Reading the interface of a minibinder, one step at a time

A leucine on a helix of the target, a YgiT-type zinc finger domain protein from Cyanobacteriota, sits ringed by side chains from the first and third helices of an 83-residue minibinder. All structures and binding effects here are computed, and only experiments could confirm them.

Target sequence: MLPFDECPVCAGQIVEQEVTEIISSGKKKAALKLSAYVCCRCSERFYSLKSIQHIEKIRAELEG

Starting binder: SIILAIVRRFNRESFLLILKNPDEDIESMEKMLDDLYNEFVEELKKIPGMSEEEFEKTKSILEKLKKFAIREFKEMKKEMANN

Predicted structure:
Amino acid sequence: MLPFDECPVCAGQIVEQEVTEIISSGKKKAALKLSAYVCCRCSERFYSLKSIQHIEKIRAELEG
Amino acid sequence: SIILAIVRRFNRESFLLILKNPDEDIESMEKMLDDLYNEFVEELKKIPGMSEEEFEKTKSILEKLKKFAIREFKEMKKEMANN
Repeated sequence: MLPFDECPVCAGQIVEQEVTEIISSGKKKAALKLSAYVCCRCSERFYSLKSIQHIEKIRAELEG
Repeated sequence: SIILAIVRRFNRESFLLILKNPDEDIESMEKMLDDLYNEFVEELKKIPGMSEEEFEKTKSILEKLKKFAIREFKEMKKEMANN
């Protein structure tokens, strides 16, 4: 189920799709493929709780 | 943009609040998320040059993101109860 009827930024259509998120900590970088809710009009991305949890796990690993 | 950065930061911080407090009851988490929302609304008021239209639009976005976070927390609690 989509979190929004329409993009909260621009009212465009939201679709769920795989995106690549570049996660940085200092000089270290990682690319992570995640499911996101993406606006077809403005390209803004919204992440689920599970996706945010995954991003933060990877960020912590880059720091540590 | 500044507005998009604030929207993205609120989304991240609201979910981090959930992840740090998985044992909170729903009513308590709703209050915590509402408090975070209010902090971000106060931050919006400090942005120079923001029109009333931009302010109200951004506030509406944050309200929708708060509701999204509440929904995600409720789903997490439901999944925990099923395990």

Each step applies one or more swaps to the incumbent, the best design so far.

1. Q: Is Leu19 to Phe expected to increase the binder's affinity for the target? A: No; a decrease is expected. On binder helix 1, Leu19 rests against target Leu49 and Gln53. The variant has no reliable bound structure, so a poor fit for the larger ring is only a guess. Leu19 stays.

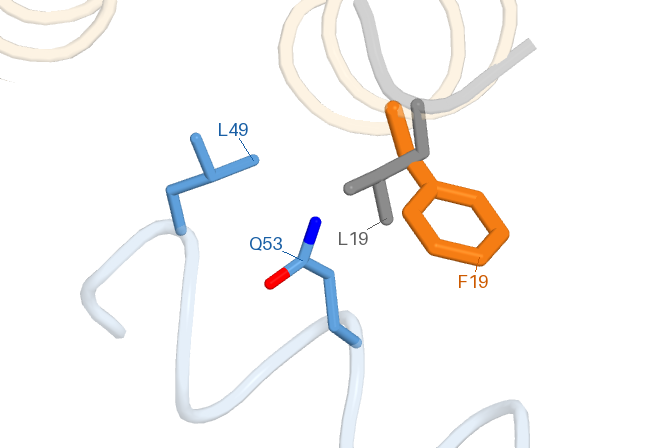
Leu19 to Phe beside target Leu49 and Gln53, with the old side chain gray, the new one orange and target residues blue. In every panel, a dashed line is a polar contact in that particular model; only those that persist from model to model count as bonds in the text.

2. Q: How do Leu4 to Gln and Glu72 to Arg together affect affinity? A: Predicted affinity falls sharply. Binder Leu4 touches target Val9, while Glu72, on helix 3, hydrogen-bonds to the backbone of target Leu49. Arginine's side chain cannot accept such a bond, but the variant's placement is uncertain and neither swap can be singled out. Both are dropped.

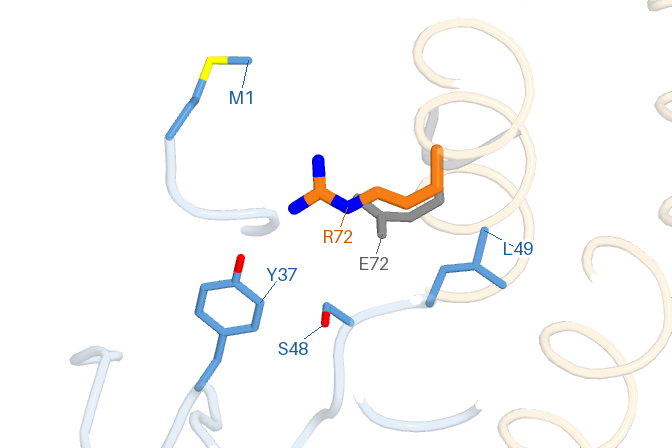
Glu72 to Arg, overlaid on the earlier design's pose, near target Met1, Tyr37, Ser48 and Leu49.

3. Q: Should I expect Phe68 to Thr to leave binding intact, or change it? A: Expect a change for the worse. On helix 3, Phe68 lies against target Pro3, Phe4 and Tyr47. Threonine is probably too short to span that patch, though its contacts cannot be modelled with confidence. The incumbent stands.

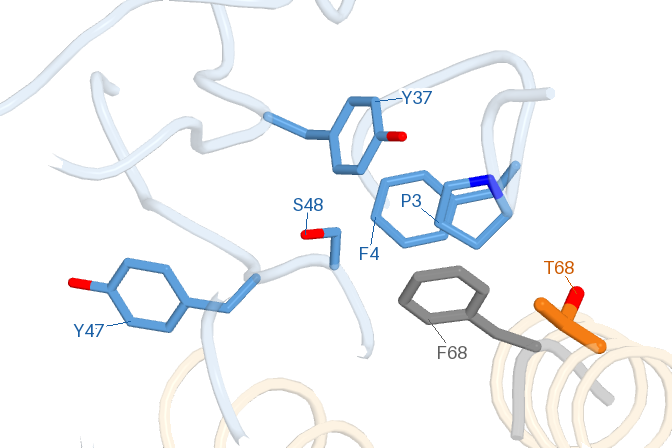
Phe68 to Thr among target Pro3, Phe4, Tyr37, Tyr47 and Ser48.

4. Q: Does Phe15 to Val give better affinity than the incumbent has? A: No, poorer predicted affinity. From helix 1, Phe15 covers target Ser48, Leu49 and Ile52. The variant yields no dependable complex, but valine is also nonpolar, which suggests that size and shape matter here. Phe15 remains.

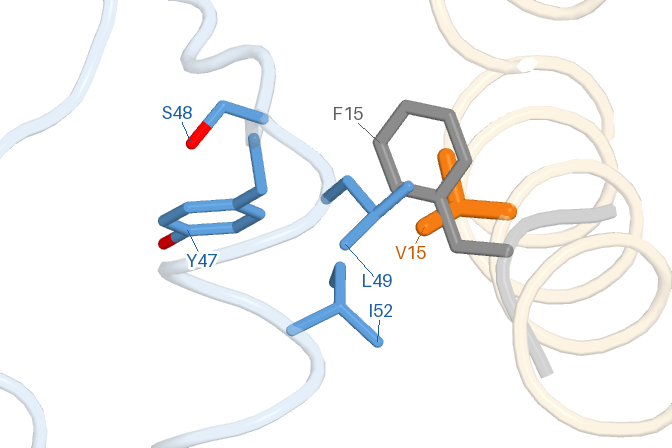
Phe15 to Val facing target Tyr47, Ser48, Leu49 and Ile52.

5. Q: What's the binding verdict on Arg71 to Val? A: Unfavorable: weaker predicted binding. Arg71 reaches from helix 3 to target Met1 and Pro3 and hydrogen-bonds to the backbone of target Leu2. Valine makes no lasting contact, presumably for lack of reach, and binder Leu4 also loses target Val9. Arg71 is retained.

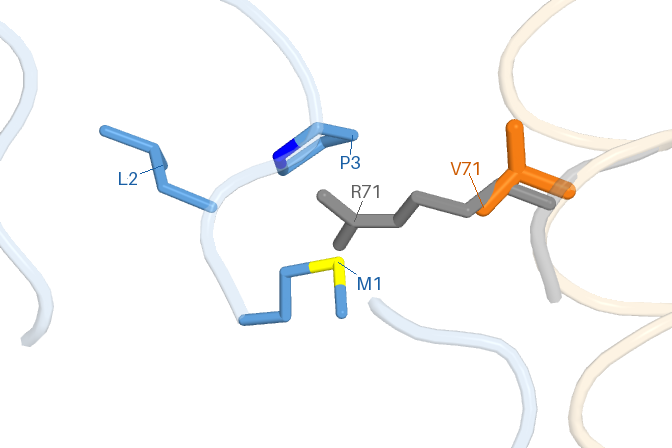
Arg71 to Val near target Met1, Leu2 and Pro3.

6. Q: Is Asn11 to His expected to increase affinity? A: Yes, a large increase is expected. Asn11, on helix 1, only grazes target Tyr47. Histidine settles against target Phe46 and Tyr47 and hydrogen-bonds to the Tyr47 backbone. Its flat, polar ring seems well suited to a spot offering both aromatic surface and an available backbone group. His11 joins the incumbent.

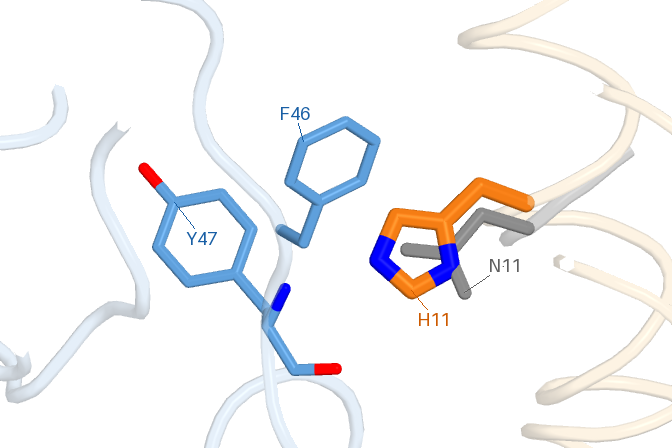
Asn11 to His beside target Phe46 and Tyr47.

7. Q: What is the effect on affinity of Leu19 to Phe with Lys57 to Leu? A: Computed affinity decreases greatly. Binder Phe19 keeps target Gln53 but loses Leu49. On helix 3, Lys57 hydrogen-bonds to the backbone of target Val9, which leucine merely brushes. Either loss could contribute, and Phe19 alone is already unfavorable in step 1. Neither swap is kept.

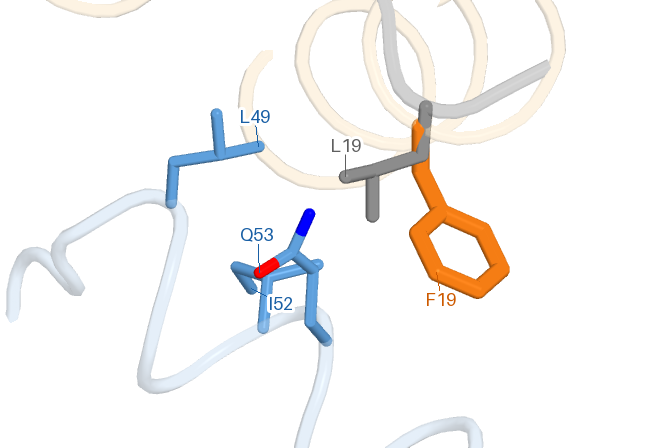
Leu19 to Phe near target Leu49, Ile52 and Gln53.

8. Q: Should I expect Arg8 to Val to preserve binding, or change it? A: Expect it to change, much for the worse. Arg8, on helix 1, lies along target Glu44 and forms a salt bridge with it. Short, uncharged valine hardly reaches that glutamate, so the lost charge pair is the likely cause. Arg8 stays.

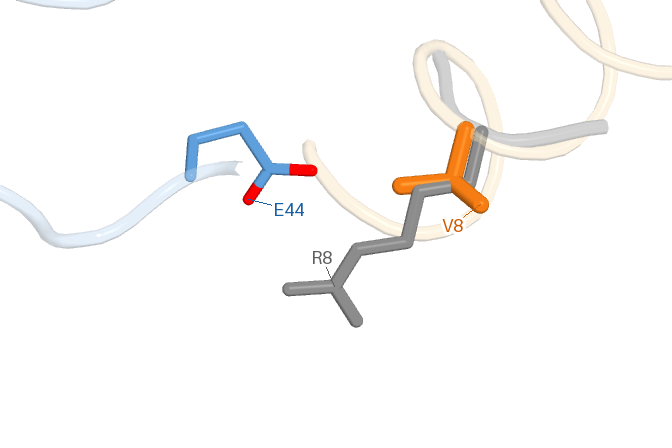
Arg8 to Val opposite target Glu44.

9. Q: Do Leu16 to Phe and Glu79 to Asp give better affinity than the incumbent has? A: No, poorer affinity is predicted. On helix 1, Leu16 touches target Glu56, and phenylalanine adds target Ile52. On helix 3, aspartate loses what is by now only a faint contact between Glu79 and target Lys50. These contacts do not explain the decline, and both swaps are discarded.

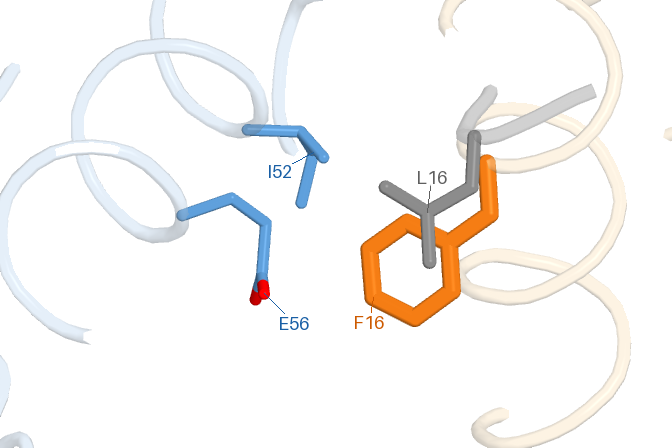
Leu16 to Phe beside target Ile52 and Glu56.

10. Q: What's the binding verdict on Ile61 to Phe? A: Unfavorable: much weaker modelled binding. Ile61, on helix 3, fits against target Pro8 and Val9. Phenylalanine keeps both and reaches target Phe46, but binder His11 stops packing against target Tyr47, and binder Lys64 loses Pro8. The extra bulk may unsettle the surrounding interface. Ile61 remains.

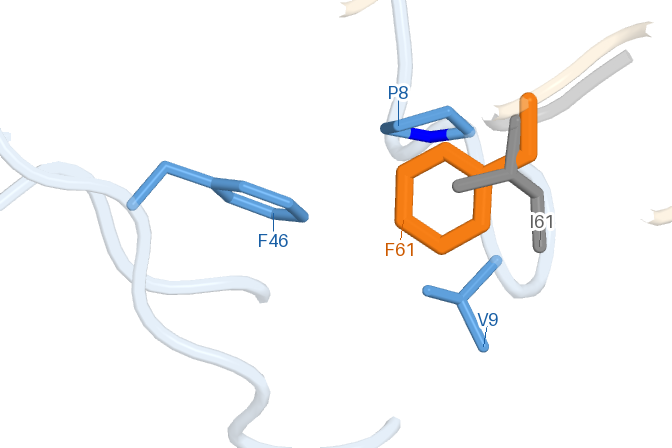
Ile61 to Phe among target Pro8, Val9 and Phe46.

11. Q: Is Glu72 to Asp expected to increase affinity? A: No; little change is expected. The shorter acid still touches target Leu49 and bonds to its backbone, which probably explains the tolerance. New contacts from binder Lys64, Phe68 and Arg71 to target Phe4, Ser48 and Met1, respectively, bring no clear benefit. The incumbent keeps Glu72.

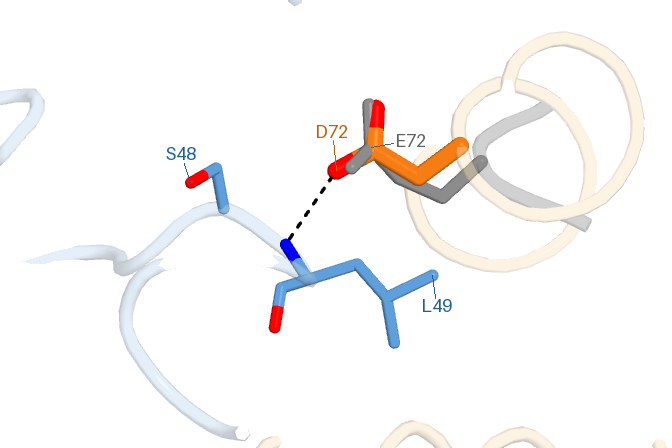
Glu72 to Asp next to target Ser48 and Leu49.

12. Q: How does Glu79 to Val affect affinity? A: No discernible effect is predicted. Binder Glu79 only skims target Lys50, and valine has no stable partner, so there seems to be little to lose. This hints that Phe16 is the costlier swap in step 9. The incumbent is unchanged.

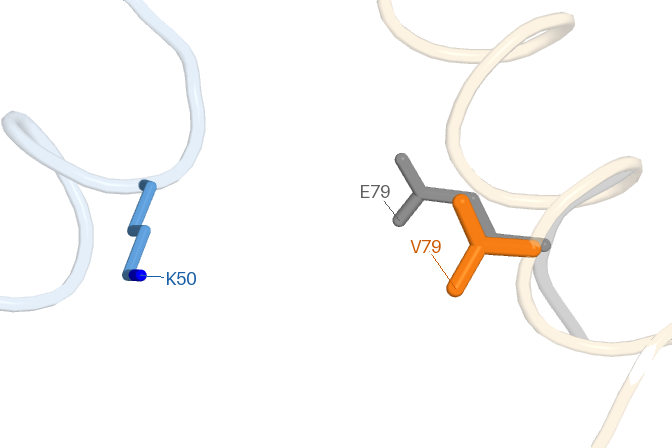
Glu79 to Val near target Lys50.

13. Q: Should I expect Lys64 to Thr with Glu79 to Asp to leave binding intact, or change it? A: Expect it to stay about intact. On helix 3, threonine keeps lysine's contact with target Pro8 and adds target Phe4, while Asp79 gives up the marginal touch on target Lys50. Both positions appear tolerant, although opposing effects could cancel. Neither swap is adopted.

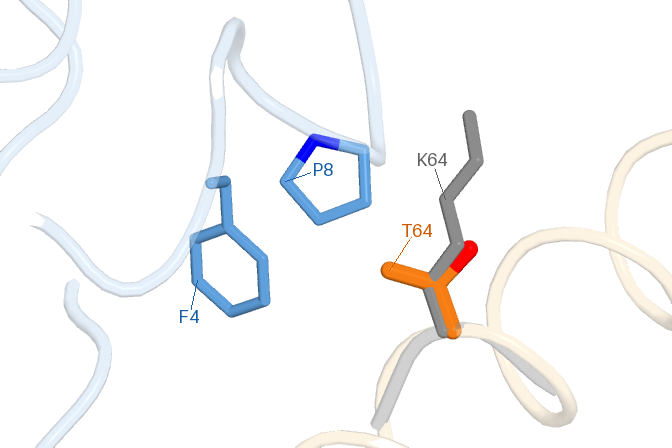
Lys64 to Thr beside target Phe4 and Pro8.

14. Q: Do Glu52 to Lys and Phe68 to His give better affinity than the incumbent has? A: Yes, better predicted affinity. Binder position 52, on helix 3, has no lasting target contact in either form. His68 keeps target Pro3 and Phe4 and trades packing against Tyr37 and Tyr47 for a hydrogen bond to the Tyr47 backbone, while binder Glu72 gains target Ser48. The new bond is a plausible cause, but neither swap is tested alone. Both enter the incumbent.

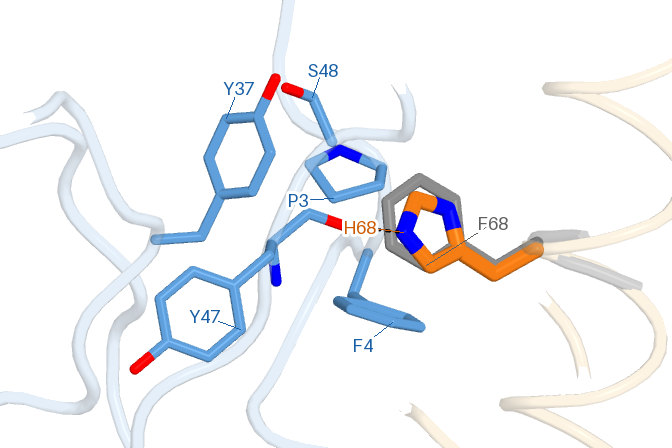
Phe68 to His among target Pro3, Phe4, Tyr37, Tyr47 and Ser48.

15. Q: What's the binding verdict on Phe15 to His with His68 to Phe? A: Unfavorable: weaker computed binding. Binder His15 keeps target Leu49 and Ile52, loses Ser48 and bonds to the Tyr47 backbone. Binder Phe68 gives up its position's bond to that backbone and packs against target Tyr37 and Tyr47 again. Binder Arg71 gains packing against target Pro3, and binder Glu72 loses Ser48. The two rings appear not to be interchangeable, and the incumbent stands.

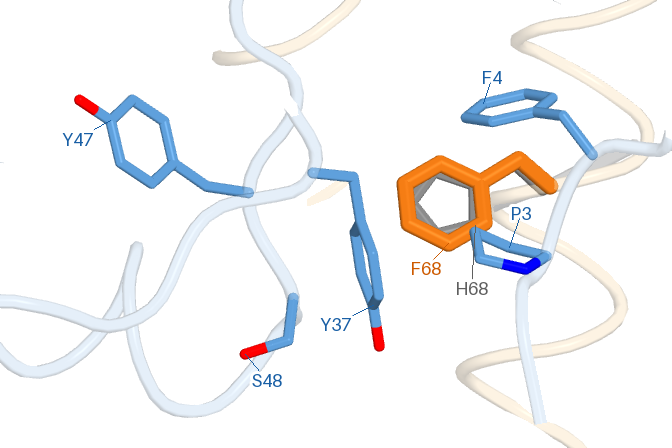
His68 to Phe among target Pro3, Phe4, Tyr37, Tyr47 and Ser48.

16. Q: Is Phe15 to His alone expected to increase affinity? A: No; a large decrease is expected. Binder His15 again keeps target Leu49 and Ile52 and loses Ser48, but now makes no bond to Tyr47. A polar ring on nonpolar surface, with no compensating hydrogen bond, may explain why this fares worse than step 15. Phe15 stays.

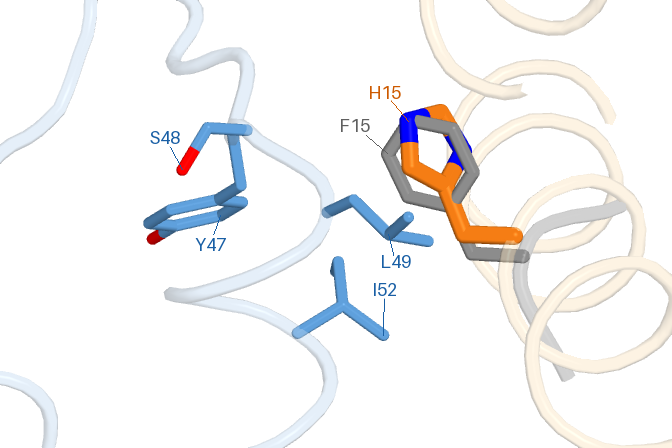
Phe15 to His facing target Tyr47, Ser48, Leu49 and Ile52.

17. Q: What does Leu4 to Met do to affinity? A: It has no discernible computed effect. On helix 1, methionine touches target Val9 as leucine does and also reaches target Glu44. Either nonpolar side chain seems adequate, and the incumbent keeps Leu4.

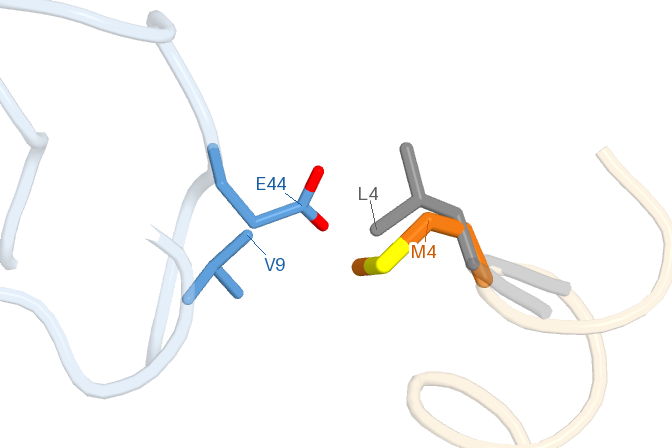
Leu4 to Met near target Val9 and Glu44.

18. Q: Should I expect Phe15 to Ala to leave binding intact, or change it? A: Expect a large change for the worse. Alanine retains target Ile52 but loses Ser48 and Leu49. Binder His11 loses its packing against target Tyr47, binder His68 its bond to that residue, and binder Glu72 its contact with Ser48. Although binder Leu19 picks up Ile52, the large ring apparently supports its neighbors as well as covering the target. The swap is dropped.

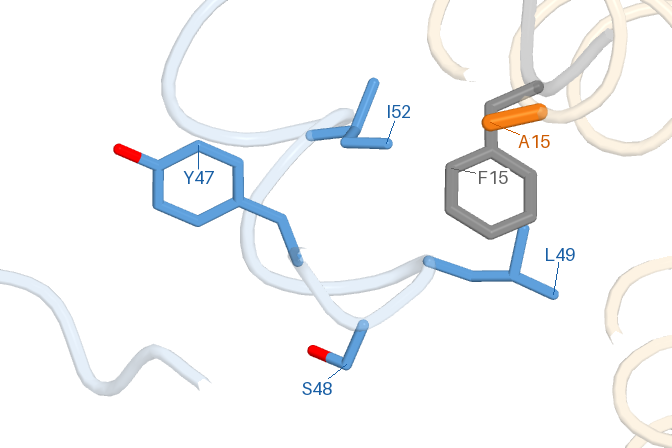
Phe15 to Ala facing target Tyr47, Ser48, Leu49 and Ile52.

19. Q: Does Glu72 to Asn give better affinity than the incumbent has? A: No, poorer modelled affinity. Asparagine keeps the packing and backbone bond with target Leu49 but loses target Ser48. Similarly sized aspartate is tolerated in step 11, on an earlier incumbent, so negative charge may matter more than length. Glu72 remains.

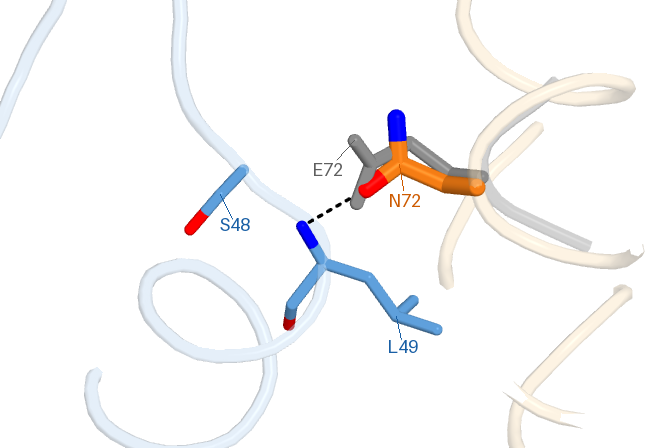
Glu72 to Asn next to target Ser48 and Leu49.

The best design overall comes from step 14 and carries Asn11 to His, Glu52 to Lys and Phe68 to His. Its interface is modelled with confidence, and its predicted binding is far better than that of the start.

Final binder: SIILAIVRRFHRESFLLILKNPDEDIESMEKMLDDLYNEFVEELKKIPGMSKEEFEKTKSILEKLKKHAIREFKEMKKEMANN

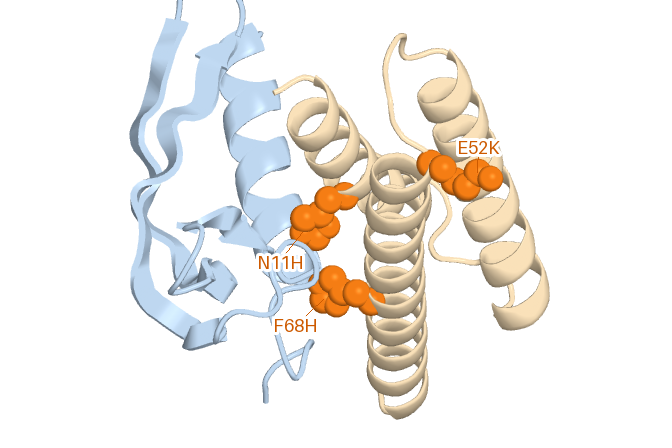
The final complex, with the target pale blue, the binder pale orange and the side chains that differ from the start as orange spheres.

What this target wants, according to the predictions, is nonpolar packing combined with hydrogen bonds to its backbone. On binder helix 1, they favor phenylalanine at 15 over target Leu49 and Ile52, histidine at 11 against target Phe46 and Tyr47, arginine at 8 opposite target Glu44, and leucine at 19. On helix 3, they favor isoleucine at 61 against target Pro8 and Val9, a long arginine at 71 reaching the target's first residues, and an acid at 72 by the backbone of target Leu49. Binder position 68 suits a ring, with histidine favored in the company of Lys52 and Phe15.

Binder positions 4, 64 and 79 appear to allow some variation. The predictions argue against a small or polar residue at 15, phenylalanine at 19 or 61, threonine at 68, valine in place of Arg8 or Arg71, and loss of the negative charge at 72.